# Designing a nanobody against a DNA methyltransferase domain

The target is a bacterial protein containing a methylated-DNA-[protein]-cysteine S-methyltransferase DNA-binding domain, and the binder is a nanobody. All structures here are computed, so every binding effect is a prediction, not a measurement.

Target sequence: MPTVSPSIRQKIYALVSRIPEGTVATYGQIAERVGMGPRQVGRALAEMPKGVACPWHRVINARGEVSLRSGSKVAHLKQQRLLEREGVVFRNGRVDLEVYRWHPDV

Starting nanobody: QVQLVETGGGLVQPGGSLKLSCAASGSVSNIYQMGWYRQAPGKQRELVATMTRDDVINSEDSVKGRFTISRDNAKNTVYLQMNSLKPEDTAVYYCNARVIGRRNYNYWGQGTQVTVSS

Modelled complex:
């Protein structure tokens, strides 16, 4: 599995930091813009160093679901709660991407 | 585009009540969700209560039982009834409308001050 270089990690964090409150992006959206795969984006966010202020909770999968990054149900519920506090609505464990997906170029 | 006009803020004593109104105009047919956020001095803006057009309500735990969000679809207006007000509720209250389309936009009102002080 290719490691994510420090410069690419910084690009991922900078791009994710642009996602507005109450809005989500998919791993694929981030990956396309930084030239990586969605799995590598997920890994970079999961391995984010302490003290980096990045709204990782605003990145979800293409099905509109929060992802279990460490396999922890607690982390999954924390991500959902953070999004709900920003006004994102979950229905049957999914976010309606037509409503909440970030469109940064338009 | 959507314009939001907020009314109802003011100064009130602890234990008192206020009702905020937010009327939406313009391209209102694509509004999916309306609601209220607040920002106290030195704090980040936080959700107070929101309501989707199919009546799903989110509200912050600290206001449950005291604040009630409601709407009037004919007027494209959302209300926030605030009862049992506490000094901790002092903030600028902002109306928000989420619109779906080619870009999913959030529109914000200019805010209305709520001050709870004896």

Numbering runs sequentially along each chain rather than following an antibody scheme.

The starting design sits across two short target helices and neighboring loops. From CDR1, Tyr32 rests on target Val99 and hydrogen-bonds to target Arg91, while Gln33 bonds to target Tyr100 and the Gly87 backbone. CDR2's Asp54 forms a salt bridge with target Arg91. Framework residues Tyr37, Leu47 and Glu60 meet target Arg85 and Glu86. In CDR3, Ile100 lies against target Val99, and Arg98, Arg103 and Asn104 hydrogen-bond to the target's backbone.

Each mutant is compared with the parent sequence, meaning the best design so far. Mutations are always in the nanobody.

## 1. Y32W, R98V, R103Y, N104Y

What happens when CDR1 gets a larger ring and CDR3 becomes more hydrophobic?

Prediction: Binding is far weaker, and the model finds no reliable pose. In the parent, Arg98 bonds to the backbone of target Gly22, Arg103 to Val106, and Asn104 to Glu98, Val99 and Arg101. Disturbing these together may be the cause.

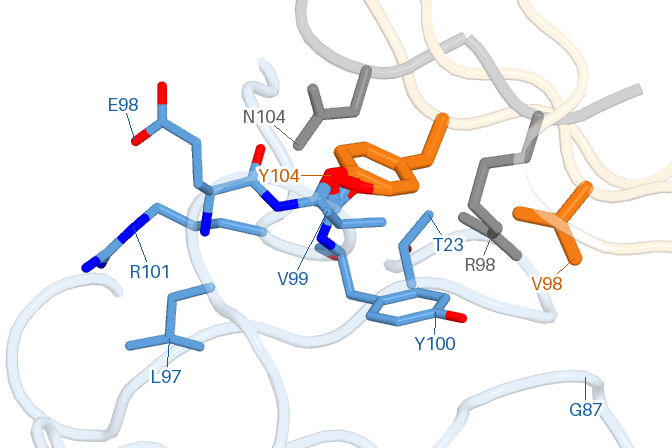
N104Y and R98V near target Gly87, Val99 and Tyr100, with old side chains gray, new ones orange and target residues blue. These views use one predicted model apiece and draw its polar contacts as dashes; the text counts only contacts that most of the models share.

## 2. Y32H, R103Y, N104S, Y105F

How does a set with serine at 104 fare?

Prediction: The mutant ranks worse, and its placement is uncertain. Serine may be too short to copy Asn104's backbone bonds, but Tyr32 and Arg103 also touch the target and change too. Tyr105 has no lasting contact to lose.

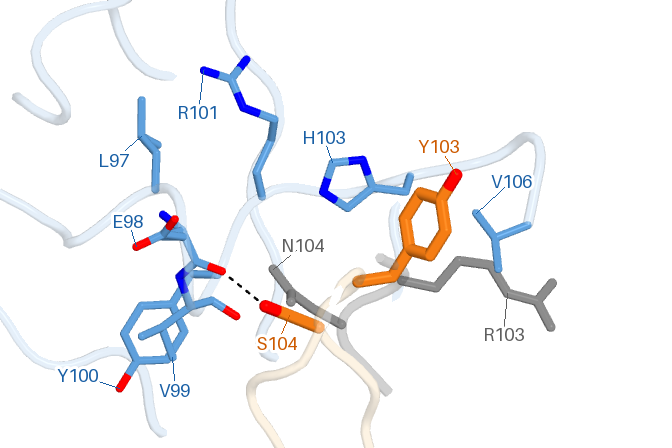
N104S and R103Y with target Glu98, Val99, Arg101 and Val106.

## 3. Y32H, R102K, R103Y, N104D

Can aspartate stand in for asparagine in this combination?

Prediction: This is a much poorer predicted binder, with no dependable pose. Aspartate resembles Asn104 in shape but cannot donate side-chain hydrogen bonds to backbone carbonyls. That is one possible reason, alongside the changes at 32 and 103. Arg102 only grazes the target.

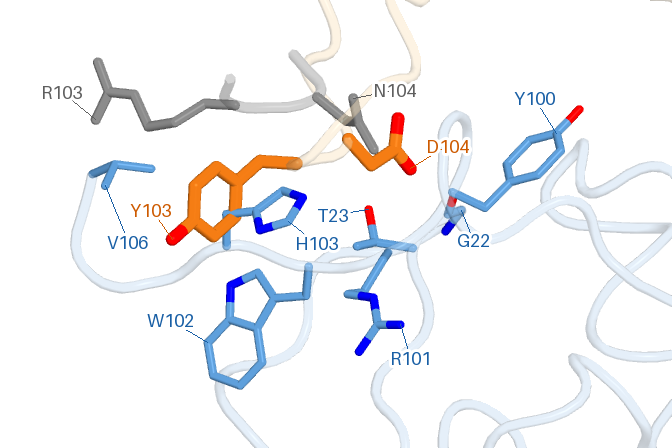
N104D and R103Y, overlaid on the parent's pose, with target Tyr100, Arg101 and Val106.

## 4. I100L, R102K, N104T, N106D

What do four fairly conservative CDR3 mutations do?

Prediction: Binding weakens sharply, and no clear pose emerges. Leucine reshapes the side chain facing target Val99, and threonine replaces Asn104's amide. Asp106 could also put a negative charge near target Glu21. Their effects cannot be separated.

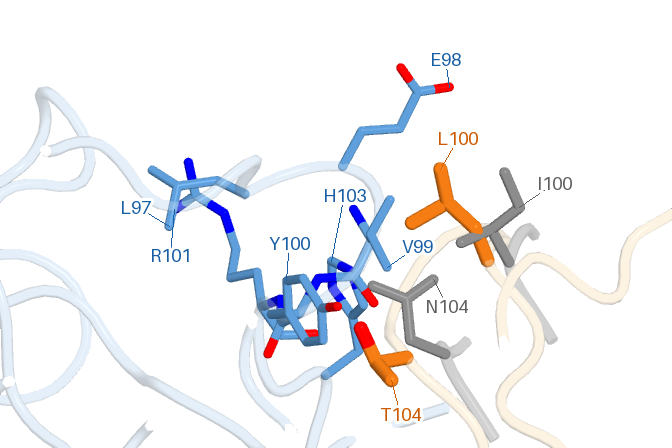
N104T and I100L, overlaid on the parent's pose, with target Glu98, Val99 and Arg101.

## 5. I100L, R103G

And if leucine at 100 is paired with glycine at 103?

Prediction: The pair is predicted to weaken binding, leaving the pose unresolved. Glycine removes the side chain lying along target Val106 and may loosen the loop. Leucine may also fit target Val99 less well than isoleucine.

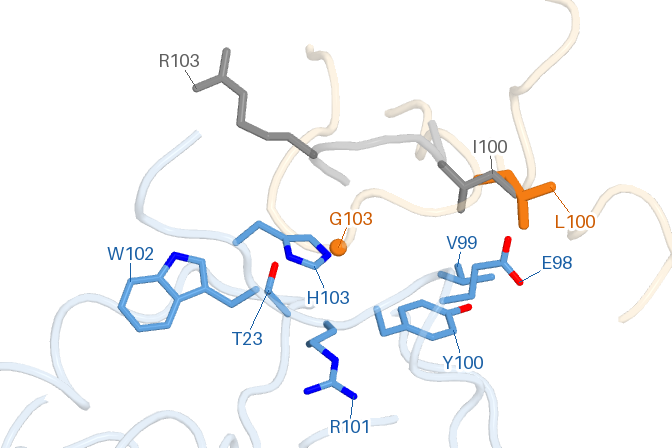
R103G and I100L, overlaid on the parent's pose, with target Glu98, Val99 and His103.

## 6. D54E, N58L

How does CDR2 respond to a longer acid and a leucine?

Prediction: Binding is far stronger, and this mutant becomes the parent sequence. Asn58 only skims the target, whereas Leu58 settles against target Glu84, Gly87 and Val89. The binder's Thr52 and Val56 now meet Val89 too, and Val56 also touches target Arg91. Meanwhile, Glu54 does not keep Asp54's salt bridge to Arg91, and Tyr32 loses its hydrogen bond there. The new nonpolar packing probably outweighs those losses.

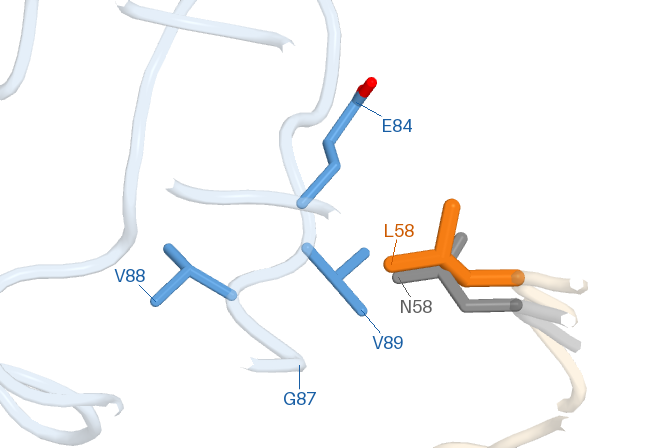
N58L with target Glu84, Gly87, Val88 and Val89.

## 7. T50F, R98L

Does more hydrophobic surface suit positions 50 and 98?

Prediction: The mutant ranks far worse and cannot be placed reliably. Leucine lacks the group with which Arg98 bonds to target Gly22. Phenylalanine may also crowd target Gly87 and Val89, which Thr50 just brushes.

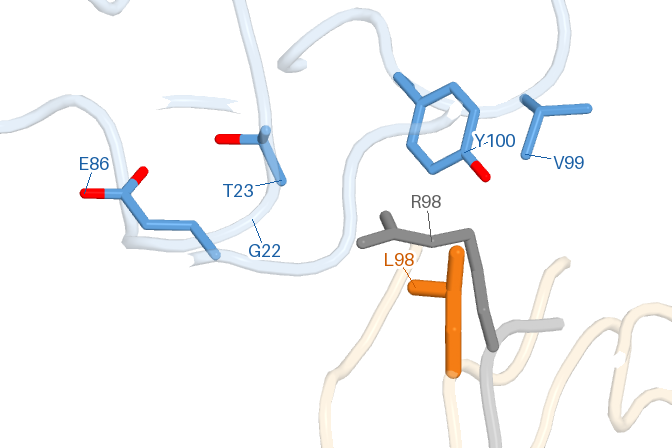
R98L with target Gly22, Glu86 and Tyr100.

## 8. T50Y, V56H

What about two rings in CDR2?

Prediction: This is a far poorer predicted binder, without a trustworthy pose. A ring at 50 may be too bulky, and histidine may not reproduce Val56's fit against target Val89 and Arg91.

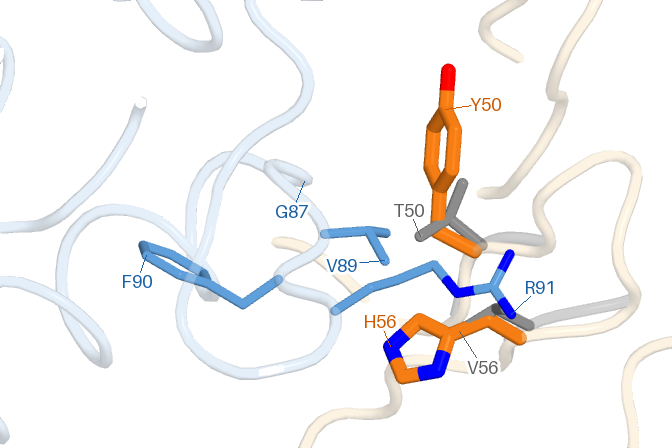
V56H and T50Y, overlaid on the parent's pose, with target Gly87, Val89 and Arg91.

## 9. Y32H, L58E, I100K, R102K

What follows when charges replace Leu58 and Ile100?

Prediction: Binding is much weaker, and the pose is undetermined. Glu58 would bring an acid beside target Glu84, and Lys100 a charge against target Val99. Both seem poor matches, though the other mutations may contribute.

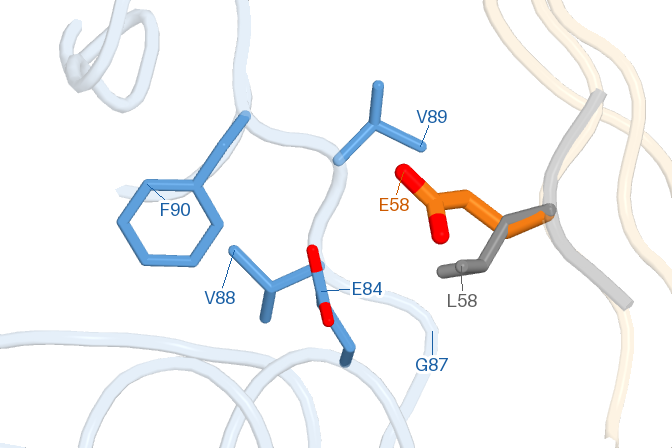
L58E, overlaid on the parent's pose, with target Glu84, Gly87 and Val89.

## 10. Y32D, N106Y

How do an acid at 32 and a ring at 106 compare with the parent?

Prediction: They rank far worse, with no settled pose. Aspartate is an unlikely substitute for Tyr32's nonpolar contact with target Val99. Asn106 makes no persistent contact, but tyrosine might crowd the loop around target Gly22.

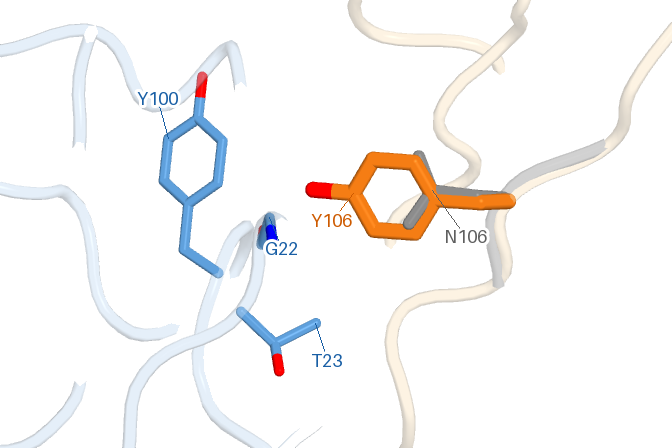
N106Y, overlaid on the parent's pose, with target Gly22, Thr23 and Tyr100.

## 11. V56E, R103G, N104A, N106L

What if CDR2 gains an acid while CDR3 sheds polar side chains?

Prediction: Binding is about unchanged, so the parent stays. Glu56 keeps the contact with target Val89 and forms a salt bridge with target Arg91, as Glu54 now does too. Gly103 and Ala104 lose their predecessors' backbone bonds, and Leu106 hardly reaches the target. Gains and losses may cancel, which suggests that Arg103 and Asn104 are not indispensable.

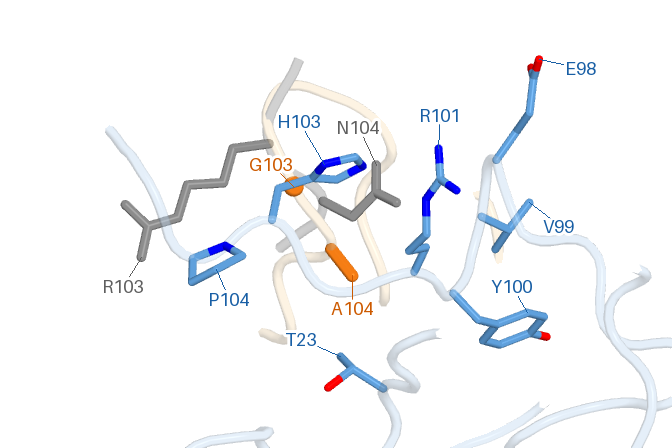
N104A and R103G with target Glu98, Val99, Arg101 and His103.

## 12. T50I, R103W

How do isoleucine at 50 and tryptophan at 103 fit?

Prediction: The mutant ranks about level and is not kept. Ile50 presses against target Gly87 and Val89 more than threonine does, but Leu58 loses its Gly87 contact. Trp103 still covers target Val106, without the hydrogen bond, and Asn104's bonds to target Glu98 and Val99 disappear. The added packing seems only to offset these losses.

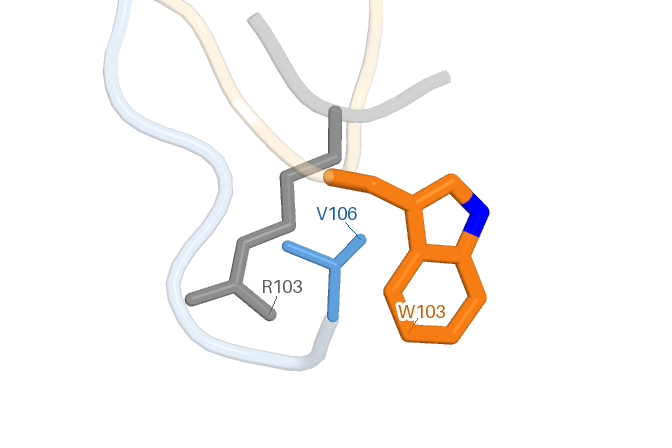
R103W beside target Val106, with the parent overlaid on the new pose.

## 13. Y32V, N106Q

What comes of shrinking residue 32 and lengthening residue 106?

Prediction: Binding is stronger, making this the new parent sequence. Val32 keeps the contact with target Val99, so a ring appears unnecessary. Gln106, one carbon longer than asparagine, reaches the backbone of target Glu21 with a hydrogen bond. The binder's Arg98 also gains a bond to the backbone of target Glu86. Either mutation could be responsible.

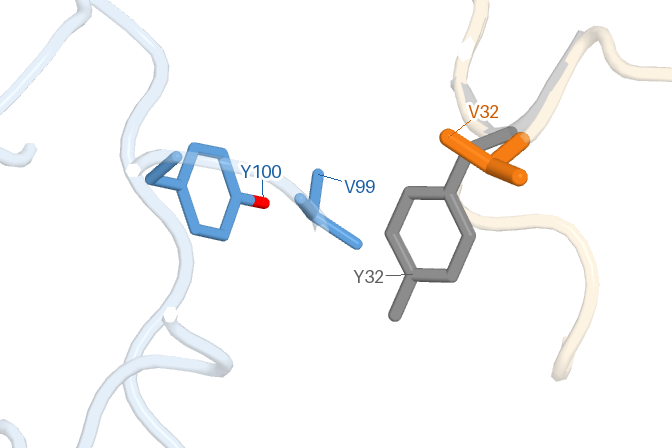
Y32V with target Val99 and Tyr100.

## 14. V32F, R98G, R103Y, N104G

What is the effect of two rings and two glycines?

Prediction: The set is predicted to weaken binding greatly, and the model cannot settle on a pose. Gly98 cannot bridge target Gly22 and Glu86 or cover target Tyr100 as arginine does. This is a likely cost, compounded perhaps by the other three changes.

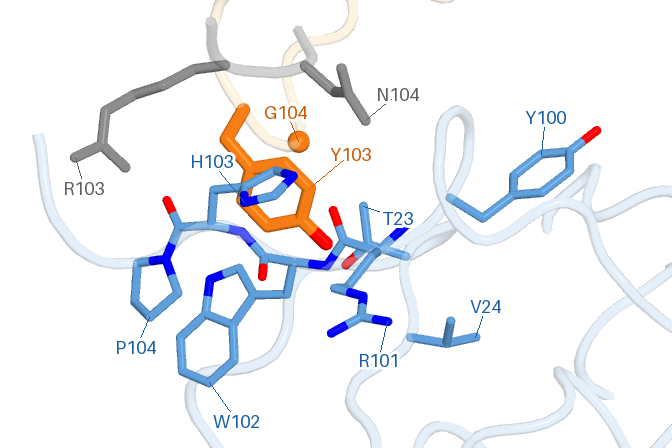
R103Y and N104G, overlaid on the parent's pose, with target Tyr100, Arg101 and His103.

## 15. L58M, R98K

Are chemically similar residues interchangeable here?

Prediction: This is a poorer predicted binder. Met58 touches the same target residues as leucine. Lys98 still lies against target Tyr100 but loses the backbone bonds to target Gly22 and Glu86. Arginine's branched, hydrogen-bonding tip therefore seems to matter beyond its charge.

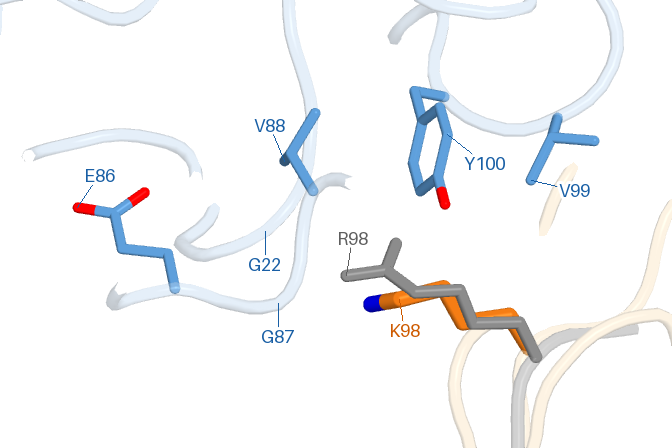
R98K with target Gly22, Glu86 and Tyr100.

## 16. V28T, E54D, V56D, Y105E

What does a more acidic surface do?

Prediction: The mutant ranks better and becomes the parent sequence. Asp56 trades valine's packing against target Val89 and Arg91 for a salt bridge with Arg91, the likeliest source of the gain. Residue 54, aspartate again, still only grazes Arg91. Positions 28 and 105 have no lasting contacts before or after, so contacts cannot explain any part they play.

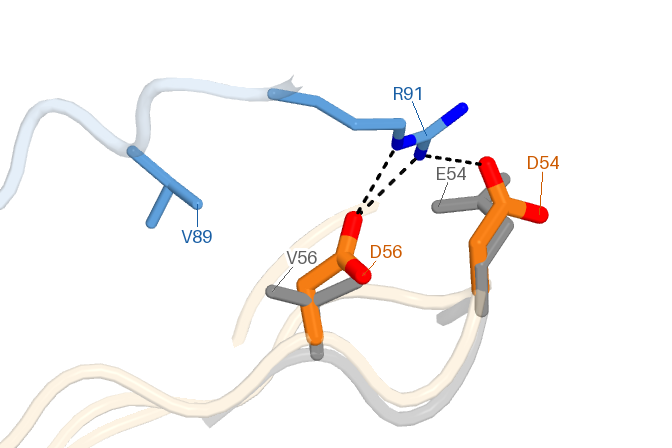
V56D and E54D with target Val89 and Arg91.

## 17. Q33T, I100F

How does a shorter residue at 33 combine with a ring at 100?

Prediction: Binding is far weaker, so the parent stands. Thr33 loses Gln33's hydrogen bonds to target Gly87 and Tyr100, and Phe100 contacts target Glu98 instead of Val99. The binder's Arg98 and Asn104 also lose their bonds to target Glu86 and Val99, respectively. The center of the interface appears disrupted.

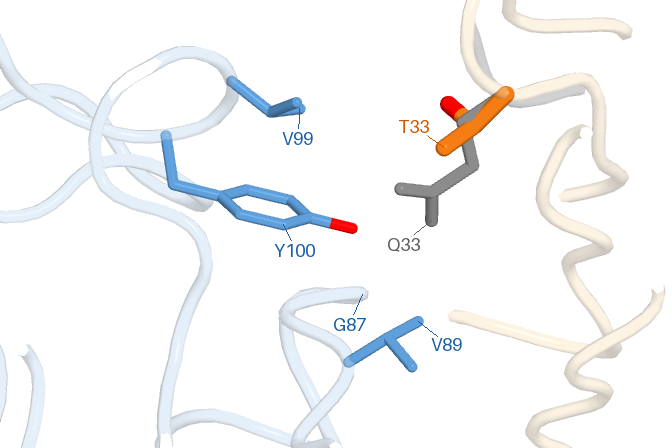
Q33T with target Gly87, Val89, Val99 and Tyr100.

## What this target wants

The best design is mutant 16, which carries V28T, Y32V, V56D, N58L, Y105E and N106Q relative to the start. Its predicted binding is far stronger than the starting design's, and its interface is modeled with confidence.

Final nanobody: QVQLVETGGGLVQPGGSLKLSCAASGSTSNIVQMGWYRQAPGKQRELVATMTRDDDILSEDSVKGRFTISRDNAKNTVYLQMNSLKPEDTAVYYCNARVIGRRNEQYWGQGTQVTVSS

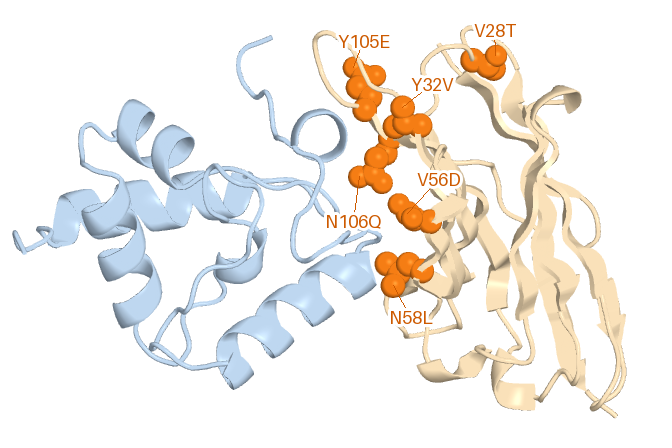
The final complex, with the target pale blue, the nanobody pale orange and side chains that differ from the start as orange spheres.

The predictions favor moderate-sized nonpolar side chains at two patches: Leu58, supported by Thr52, at target Val89, and Val32 and Ile100 at target Val99. They also favor an acid at 56 facing target Arg91.

Much of the remaining interface relies on hydrogen bonds to exposed target backbone. The favored binder residues are Arg98 for target Gly22 and Glu86, Gln33 for target Gly87 and the Tyr100 side chain, Tyr37 for target Glu86, and Gln106 for target Glu21. Arg103 and Asn104 add similar bonds but appear more replaceable.

Most mutations come in groups, so individual roles remain inferences. With that caution, the predictions favor avoiding rings at 50 and 100, charges at 32, 58 and 100, a shorter side chain at 33, and replacement of Arg98, even by lysine.